Editing a minibinder against a NUMOD4 domain-containing protein

A tryptophan on a beta strand is the landmark of this site on a NUMOD4 domain-containing protein from Bacteroidaceae, a surface that also offers small hydrophobic side chains, arginines and lysines. A 65-residue minibinder meets it with its first helix, a loop and a short strand. Every structure and outcome here is a prediction, and none comes from a binding measurement.

Target sequence: MRTEIWEDINGYKSLYQISNKGNVRSLDRIIFRKNKIPIHVRGKTLTAVIAPNGYPVVALWKDNRGKTVYIHRLVAETFIPNPHDYPIINHKDENKANNCVENLEWCNILYNNNYATRNQRLSLSLKNNNKLSKKIIQYSTDNQFIKEWNSIREIERVLHIPGSAIVRVCKGLGKSSHGFLWRYHNDRKE

Starting binder: DEDFEDRLERMFNRNFVKYSRRYGDLPDNESLDFKIPPDHEEDDFDEFEREMERRFEEQFERRRR

Predicted complex (target, then binder):
Amino acid sequence: MRTEIWEDINGYKSLYQISNKGNVRSLDRIIFRKNKIPIHVRGKTLTAVIAPNGYPVVALWKDNRGKTVYIHRLVAETFIPNPHDYPIINHKDENKANNCVENLEWCNILYNNNYATRNQRLSLSLKNNNKLSKKIIQYSTDNQFIKEWNSIREIERVLHIPGSAIVRVCKGLGKSSHGFLWRYHNDRKE
Amino acid sequence: DEDFEDRLERMFNRNFVKYSRRYGDLPDNESLDFKIPPDHEEDDFDEFEREMERRFEEQFERRRR
């Protein structure tokens, strides 16, 4: 069980703090209004709101500026070193509301965009390991083996060939596609 | 005066969600940061809210997809 650790939010020293569990609080402070009368403001835990994309945000105020910021950025910028200057943050459990520091990591845009798809593909791949799955074999028009592909999607991604064109050839509805012969691995006897 | 901070927080949160729905969410590597109108905090909160709403919309509109 981890102790909650609070640190000042950068640019908001003595005003706001962020915790390693994703909580935000304001501190006791004195402010001056138009009339120059000091007003004591009591600190409190801020209420996060969930943006339509599912990420919690909080509103911070200093002097005459207001800022709405994602909580996961506050946590990562405060508690997680970023020596490679990665631009975005990944939630390891894919729960956008879980902003505990151990659930966050700095990453690049490509990794983050592929993270959910990779986990889904891995889950489907592990499920299919208990059942036969079809692979695709690529041949030259002279019937020479070129490469075995793990899926239609891999061919689409790497070669930019529509999967429907490959499926038609595999099913015998066409001789070739894009200059190659395509066969399901399981179509060969023995 | 304690209620002002709560009203400010609620106004920011409400407008952020409203305009995020209308114009699309900010990227997760950005924040929304803008100048608050001066001199409206104590005397005319309704006018302050209208100006704040306008500034929120301007920020989101300029980031349209």
């Amino acid at each position: 069980m981890r102790t909650e650790i609070w640190e000042d939010i950068n640019g908001y020293k003595s005003l706001y703090q962020i915790s390693n569990k994703g909580n935000v609080r304001s501190l006791d402070r004195i402010i001056f209004r138009k009339n120059k009368i000091p007003i004591h403001v009591r600190g409190k835990t801020l209420t996060a709101v969930i943006a339509p994309n599912g990420y919690p945000v909080v509103a911070l105020w200093k002097d005459n500026r207001g800022k709405t910021v994602y909580i996961h950025r506050l946590v990562a910028e405060t508690f997680i070193p970023n020596p490679h200057d990665y631009p975005i943050i990944n939630h390891k459990d894919e729960n956008k509301a879980n902003n505990c520091v151990e659930n966050l990591e700095w990453c690049n845009i490509l990794y983050n965009n592929n993270y959910a798809t990779r986990n889904q593909r891995l889950s489907l791949s592990l499920k299919n390991n208990n059942k036969l799955s079809k692979k695709i074999i690529q041949y030259s028009t002279d019937n020479q083996f070129i490469k075995e592909w793990n899926s239609i999607r891999e061919i689409e991604r790497v070669l930019h060939i529509p999967g429907s064109a490959i499926v038609r050839v595999c099913k015998g509805l066409g001789k070739s596609s894009h200059g190659f012969l395509w066969r399901y691995h399981n179509d060969r006897k023995e | 005066d304690e209620d002002f901070e709560d009203r400010l927080e609620r106004m920011f949160n409400r407008n952020f969600v409203k305009y995020s729905r209308r114009y699309g969410d900010l990227p997760d590597n950005e924040s929304l940061d803008f100048k608050i109108p001066p001199d409206h905090e104590e005397d005319d909160f309704d006018e302050f809210e209208r100006e704040m709403e306008r500034r929120f919309e301007e920020q989101f509109e300029r980031r349209r997809r």

Each step edits the baseline, the best design so far, and is compared with it. Residues belong to the binder unless marked as the target's.

1. L8F + F56A is predicted to be very harmful. In the first helix, L8 rests against target W61, whereas phenylalanine finds no steady contact. In the second, alanine gives up F56's marginal contact with target T68. Poor fit at position 8 or a loosened binder core could be responsible, but the edits are not tested separately.

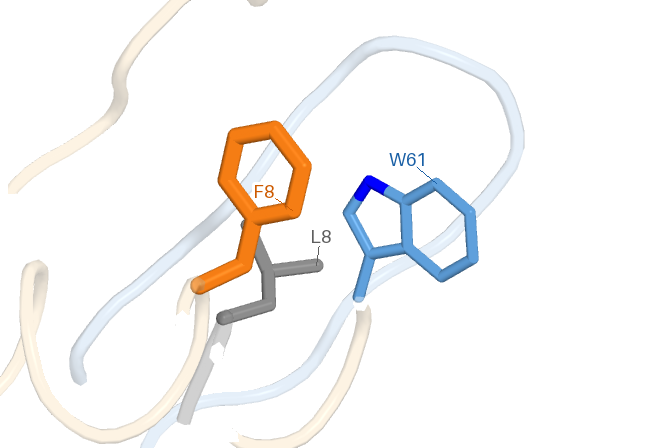
L8F beside target W61, with the old side chain in gray, the new one in orange and the target in blue. In every panel, a dashed line is a polar contact in that particular model; the text goes by what most predictions agree on, which may be fewer bonds.

2. E5L + I36P is predicted to be harmful. Leucine trades a salt bridge to target R29 for hydrophobic contact with target V41 and W61. Just past the strand, I36 makes a backbone hydrogen bond with target N64, which disappears with proline. Proline lacks an amide hydrogen, making it a plausible culprit. The starting design remains the baseline.

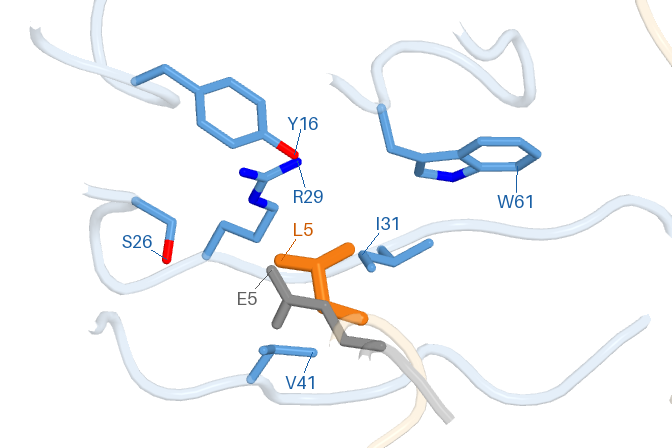
E5L with target R29, I31, V41 and W61.

3. E5L + D33E is predicted to be helpful, and it becomes the baseline. L5 gives up the salt bridge and nestles among target R29, I31, V41 and W61, a largely nonpolar patch that seems suited to leucine. On the strand, E33 lies against target R65 and K67, without D33's salt bridge to that arginine. Neither edit can take sole credit, though the contrast with step 2 casts further suspicion on I36P.

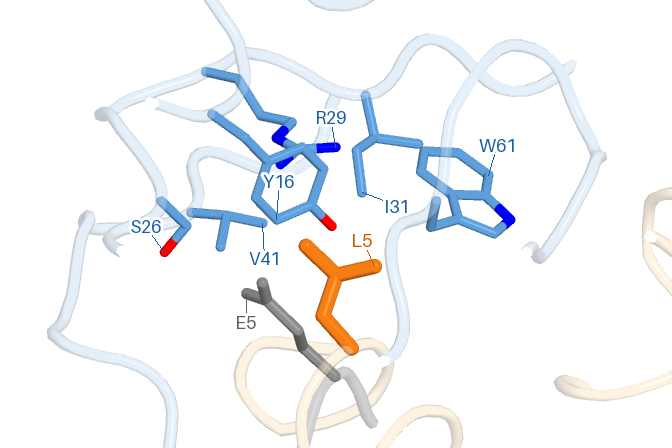
E5L among target Y16, R29, I31, V41 and W61.

4. For L5R + D6V, the predicted effect is very harmful. Arginine keeps contact with target V41 but brings positive charge close to target R29, while valine forfeits D6's salt bridge to target K44. Both changes probably make the helix a poorer match for this basic surface.

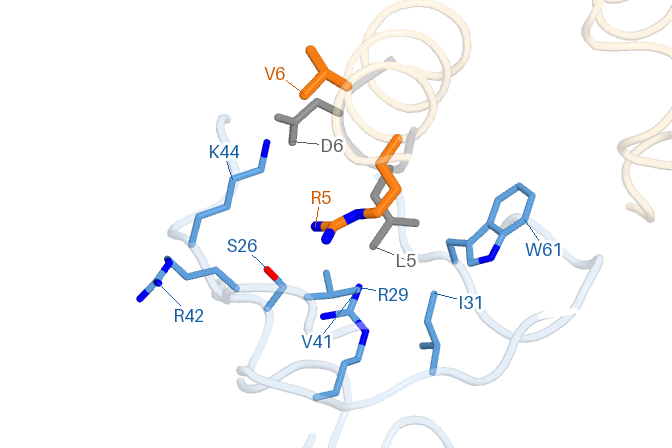
L5R + D6V with target R29, V41, K44 and W61.

5. E9Q + F34W is predicted to be harmful. In the helix, glutamine replaces a salt bridge to target K44 with a hydrogen bond to the backbone of target A59. On the strand, tryptophan retains the backbone bond to target G66 and adds packing there. The lost charge pair or the added bulk may outweigh these gains.

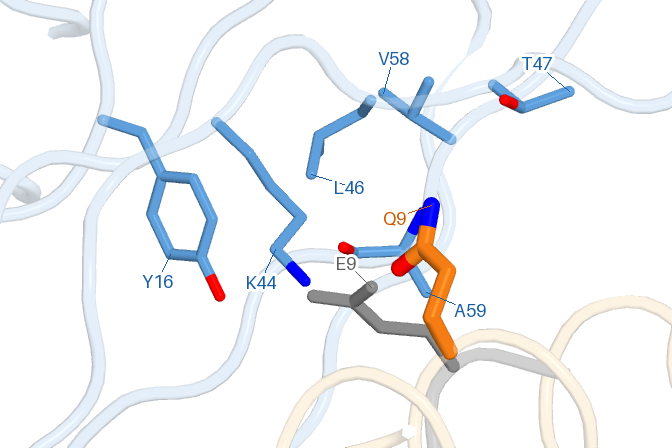
E9Q with target K44, T47 and A59.

6. F34E + K35H comes out as very harmful in the prediction. Position 34 keeps its backbone bond to target G66, and position 35 still only grazes target N64 and R65. Elsewhere, packing against target P52, Y55 and R65 is lost, so the aromatic ring may help hold the binder's loop and strand in place.

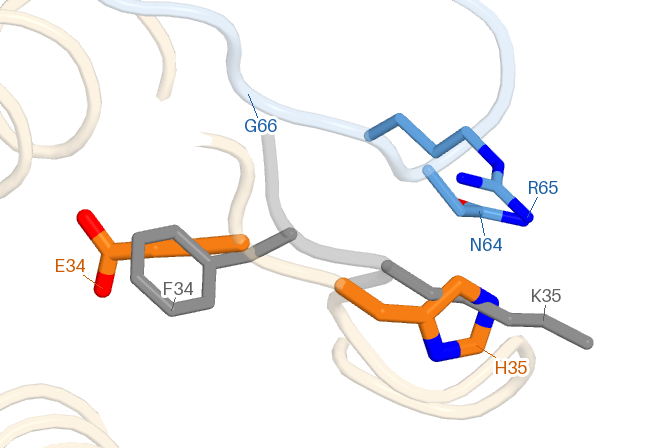
F34E + K35H with target N64, R65 and G66.

7. K35D is predicted to be very harmful. Where lysine makes little contact, aspartate forms a salt bridge with target R65. Meanwhile, loop residue D28 leaves target Y55 and engages target R73 and I88. These contacts do not readily explain so large a penalty.

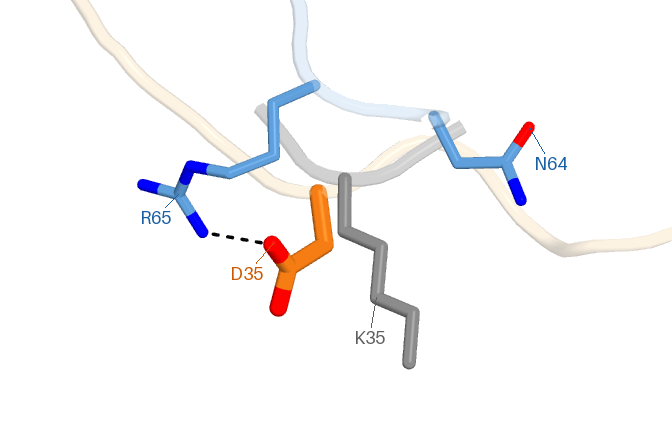
K35D beside target N64 and R65.

8. The prediction for E9Q + F16L is harmful. Q9 again exchanges the salt bridge to target K44 for contact with target A59. Farther along the helix, F16 spans target V57 and T68, while the smaller leucine reaches only the valine. Either loss could matter, since E9Q is not tested alone.

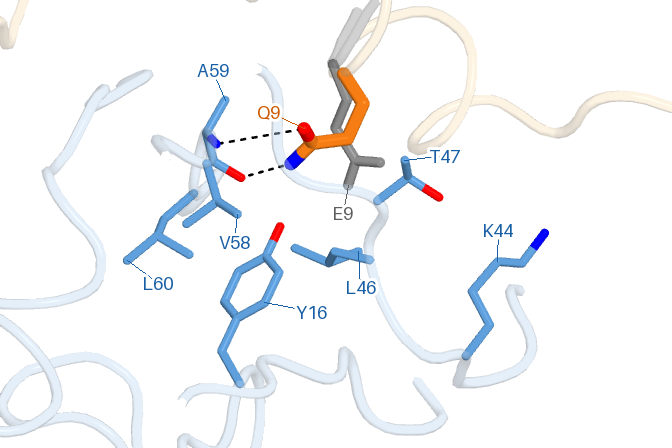
E9Q with target K44, L46, A59 and L60.

9. D1F + F34H is predicted to be very harmful. F1 settles against target I31, R33 and I39, an area that aspartate scarcely reaches, while L5 loses touch with target I31. H34 preserves the backbone bond to target G66. Together with steps 5 and 6, this suggests that the F34 side chain matters, although each replacement comes with another edit.

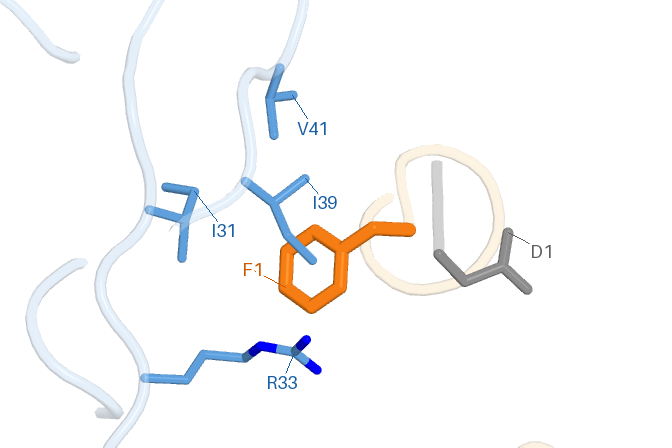
D1F with target I31, R33 and I39.

10. D25P is predicted to be harmless, leaving the design about level with the baseline, and is not kept. In the loop, proline stays against target N53 but loses the hydrogen bond to its backbone and the contact with target P52. Those interactions may be dispensable, or a stiffer loop may offset their loss.

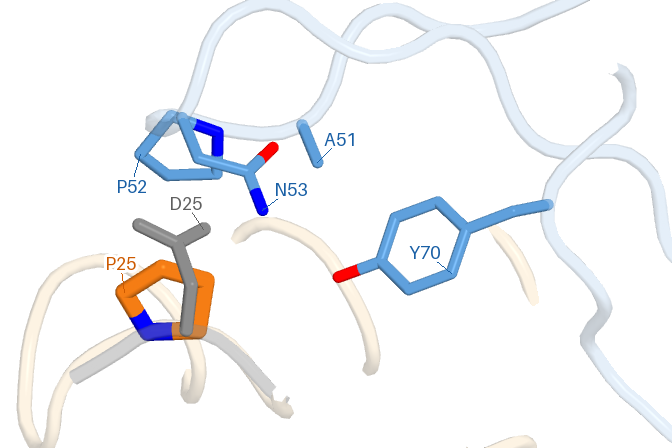
D25P with target P52, N53 and Y70.

11. K35E has a harmful predicted effect. Glutamate turns a glancing contact into a salt bridge with target R65, yet packing against target I31 and Y55 is lost. The penalty is smaller than for aspartate, but both acids do worse than lysine, perhaps because they crowd negative charge near E33.

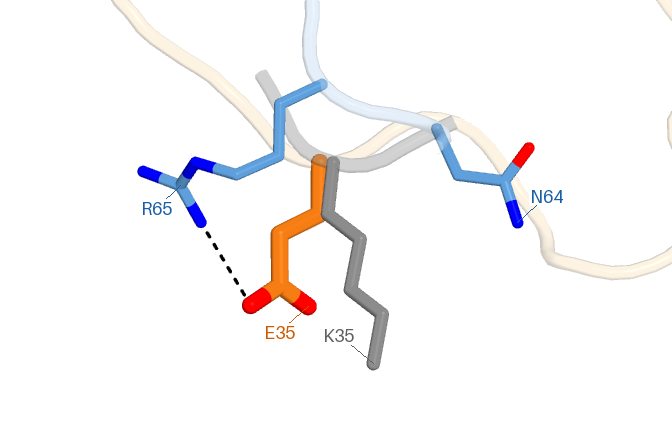
K35E beside target N64 and R65.

12. N29T is predicted to be helpful, and it joins the baseline. Like asparagine, threonine only brushes target R73, P87 and I88. The gain appears next door, where D28 now leans on target H72, hydrogen bonds to it, and uses its backbone to bond with target R73. The branched threonine probably favors a loop shape that positions its neighbor better.

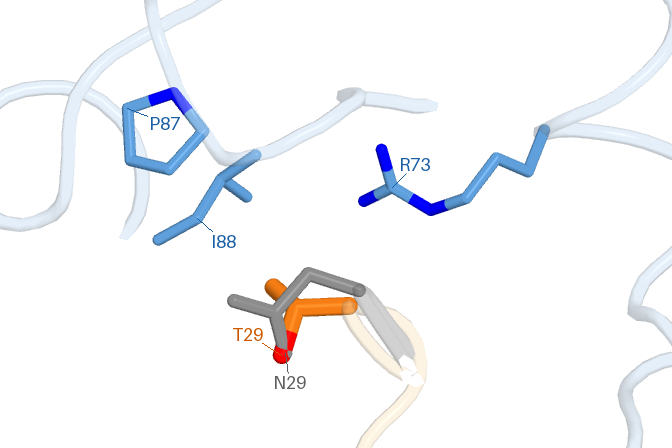
N29T with target R73, P87 and I88.

13. D3A + R21W is predicted to be harmful. Late in the first helix, tryptophan makes fuller contact with target P52 than arginine does. At the other end, alanine drops a faint contact with target V41, while F4 parts from target W61 and L5 from target R29. A shift in how the helix sits may explain the cost.

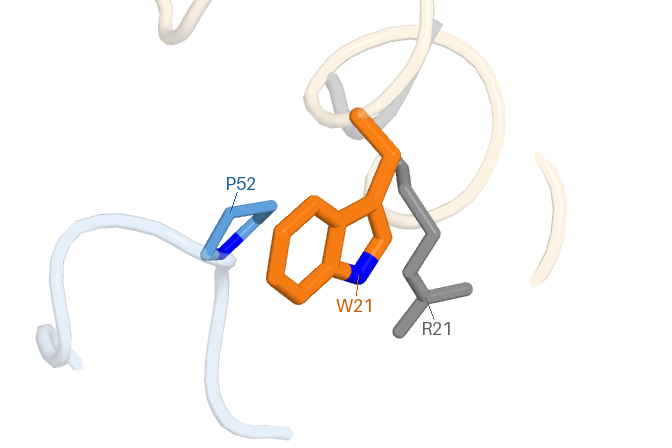
R21W beside target P52.

14. With V17L + T29N, the predicted result is harmful. Leucine maintains valine's contact with target V49, and position 29 remains peripheral. However, D28 loses the interactions with target H72 and R73 gained in step 12. That points to the reversal at position 29 and leaves the effect of V17L uncertain.

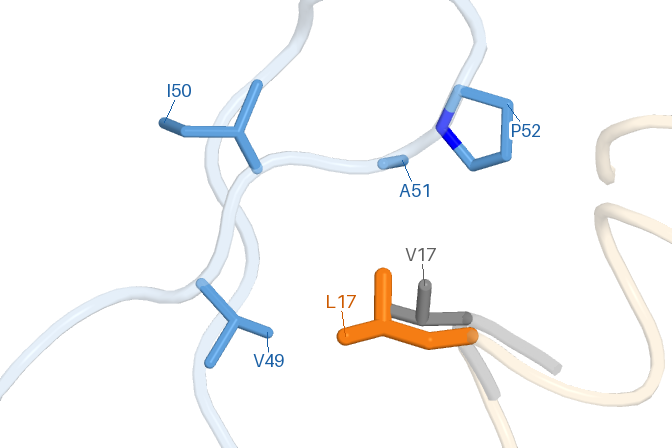
V17L with target V49, A51 and P52.

15. L32V is predicted to be very harmful. The strand's backbone bond to target T68 survives, but the helix loses contacts between F4 and target W61, L5 and target R29, and V17 and target V49. The longer leucine may brace the strand against the rest of the binder, although its target contacts give no explanation.

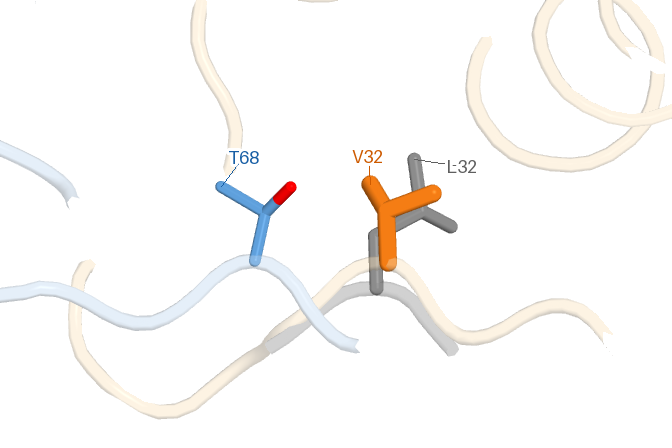
L32V beside target T68.

The best design overall carries E5L + N29T + D33E. It is predicted to improve on the start, and its interface is modelled with confidence.

Final binder: DEDFLDRLERMFNRNFVKYSRRYGDLPDTESLEFKIPPDHEEDDFDEFEREMERRFEEQFERRRR

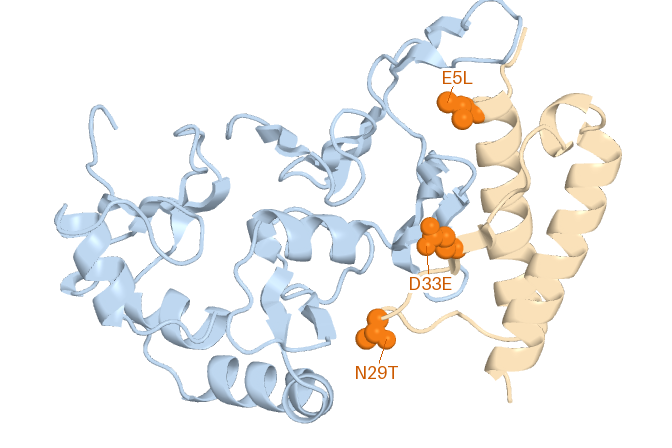
The final complex, with the target in pale blue, the binder in pale orange and the side chains that differ from the start as orange spheres.

The predictions favor a first helix with a hydrophobic face: F4, L5 and L8 around target W61, F12 over target A59 and G66, F16 across target V57 and T68, and V17 against target V49. Alongside it, acidic D6 and E9 pair with target K44. In the loop, threonine is preferred at position 29, apparently because it helps D28 reach target H72 and R73. The backbones of L32, F34 and I36 pair with target T68, G66 and N64, and E33 forms a salt bridge with target R65 in the final model.

The predictions disfavor acids at position 35, despite their new salt bridge, and valine at position 32. Paired edits also caution, less firmly, against arginine at position 5, proline at 36, neutralizing positions 6 or 9, and replacing F34. An added contact is best judged by what happens to the rest of the interface.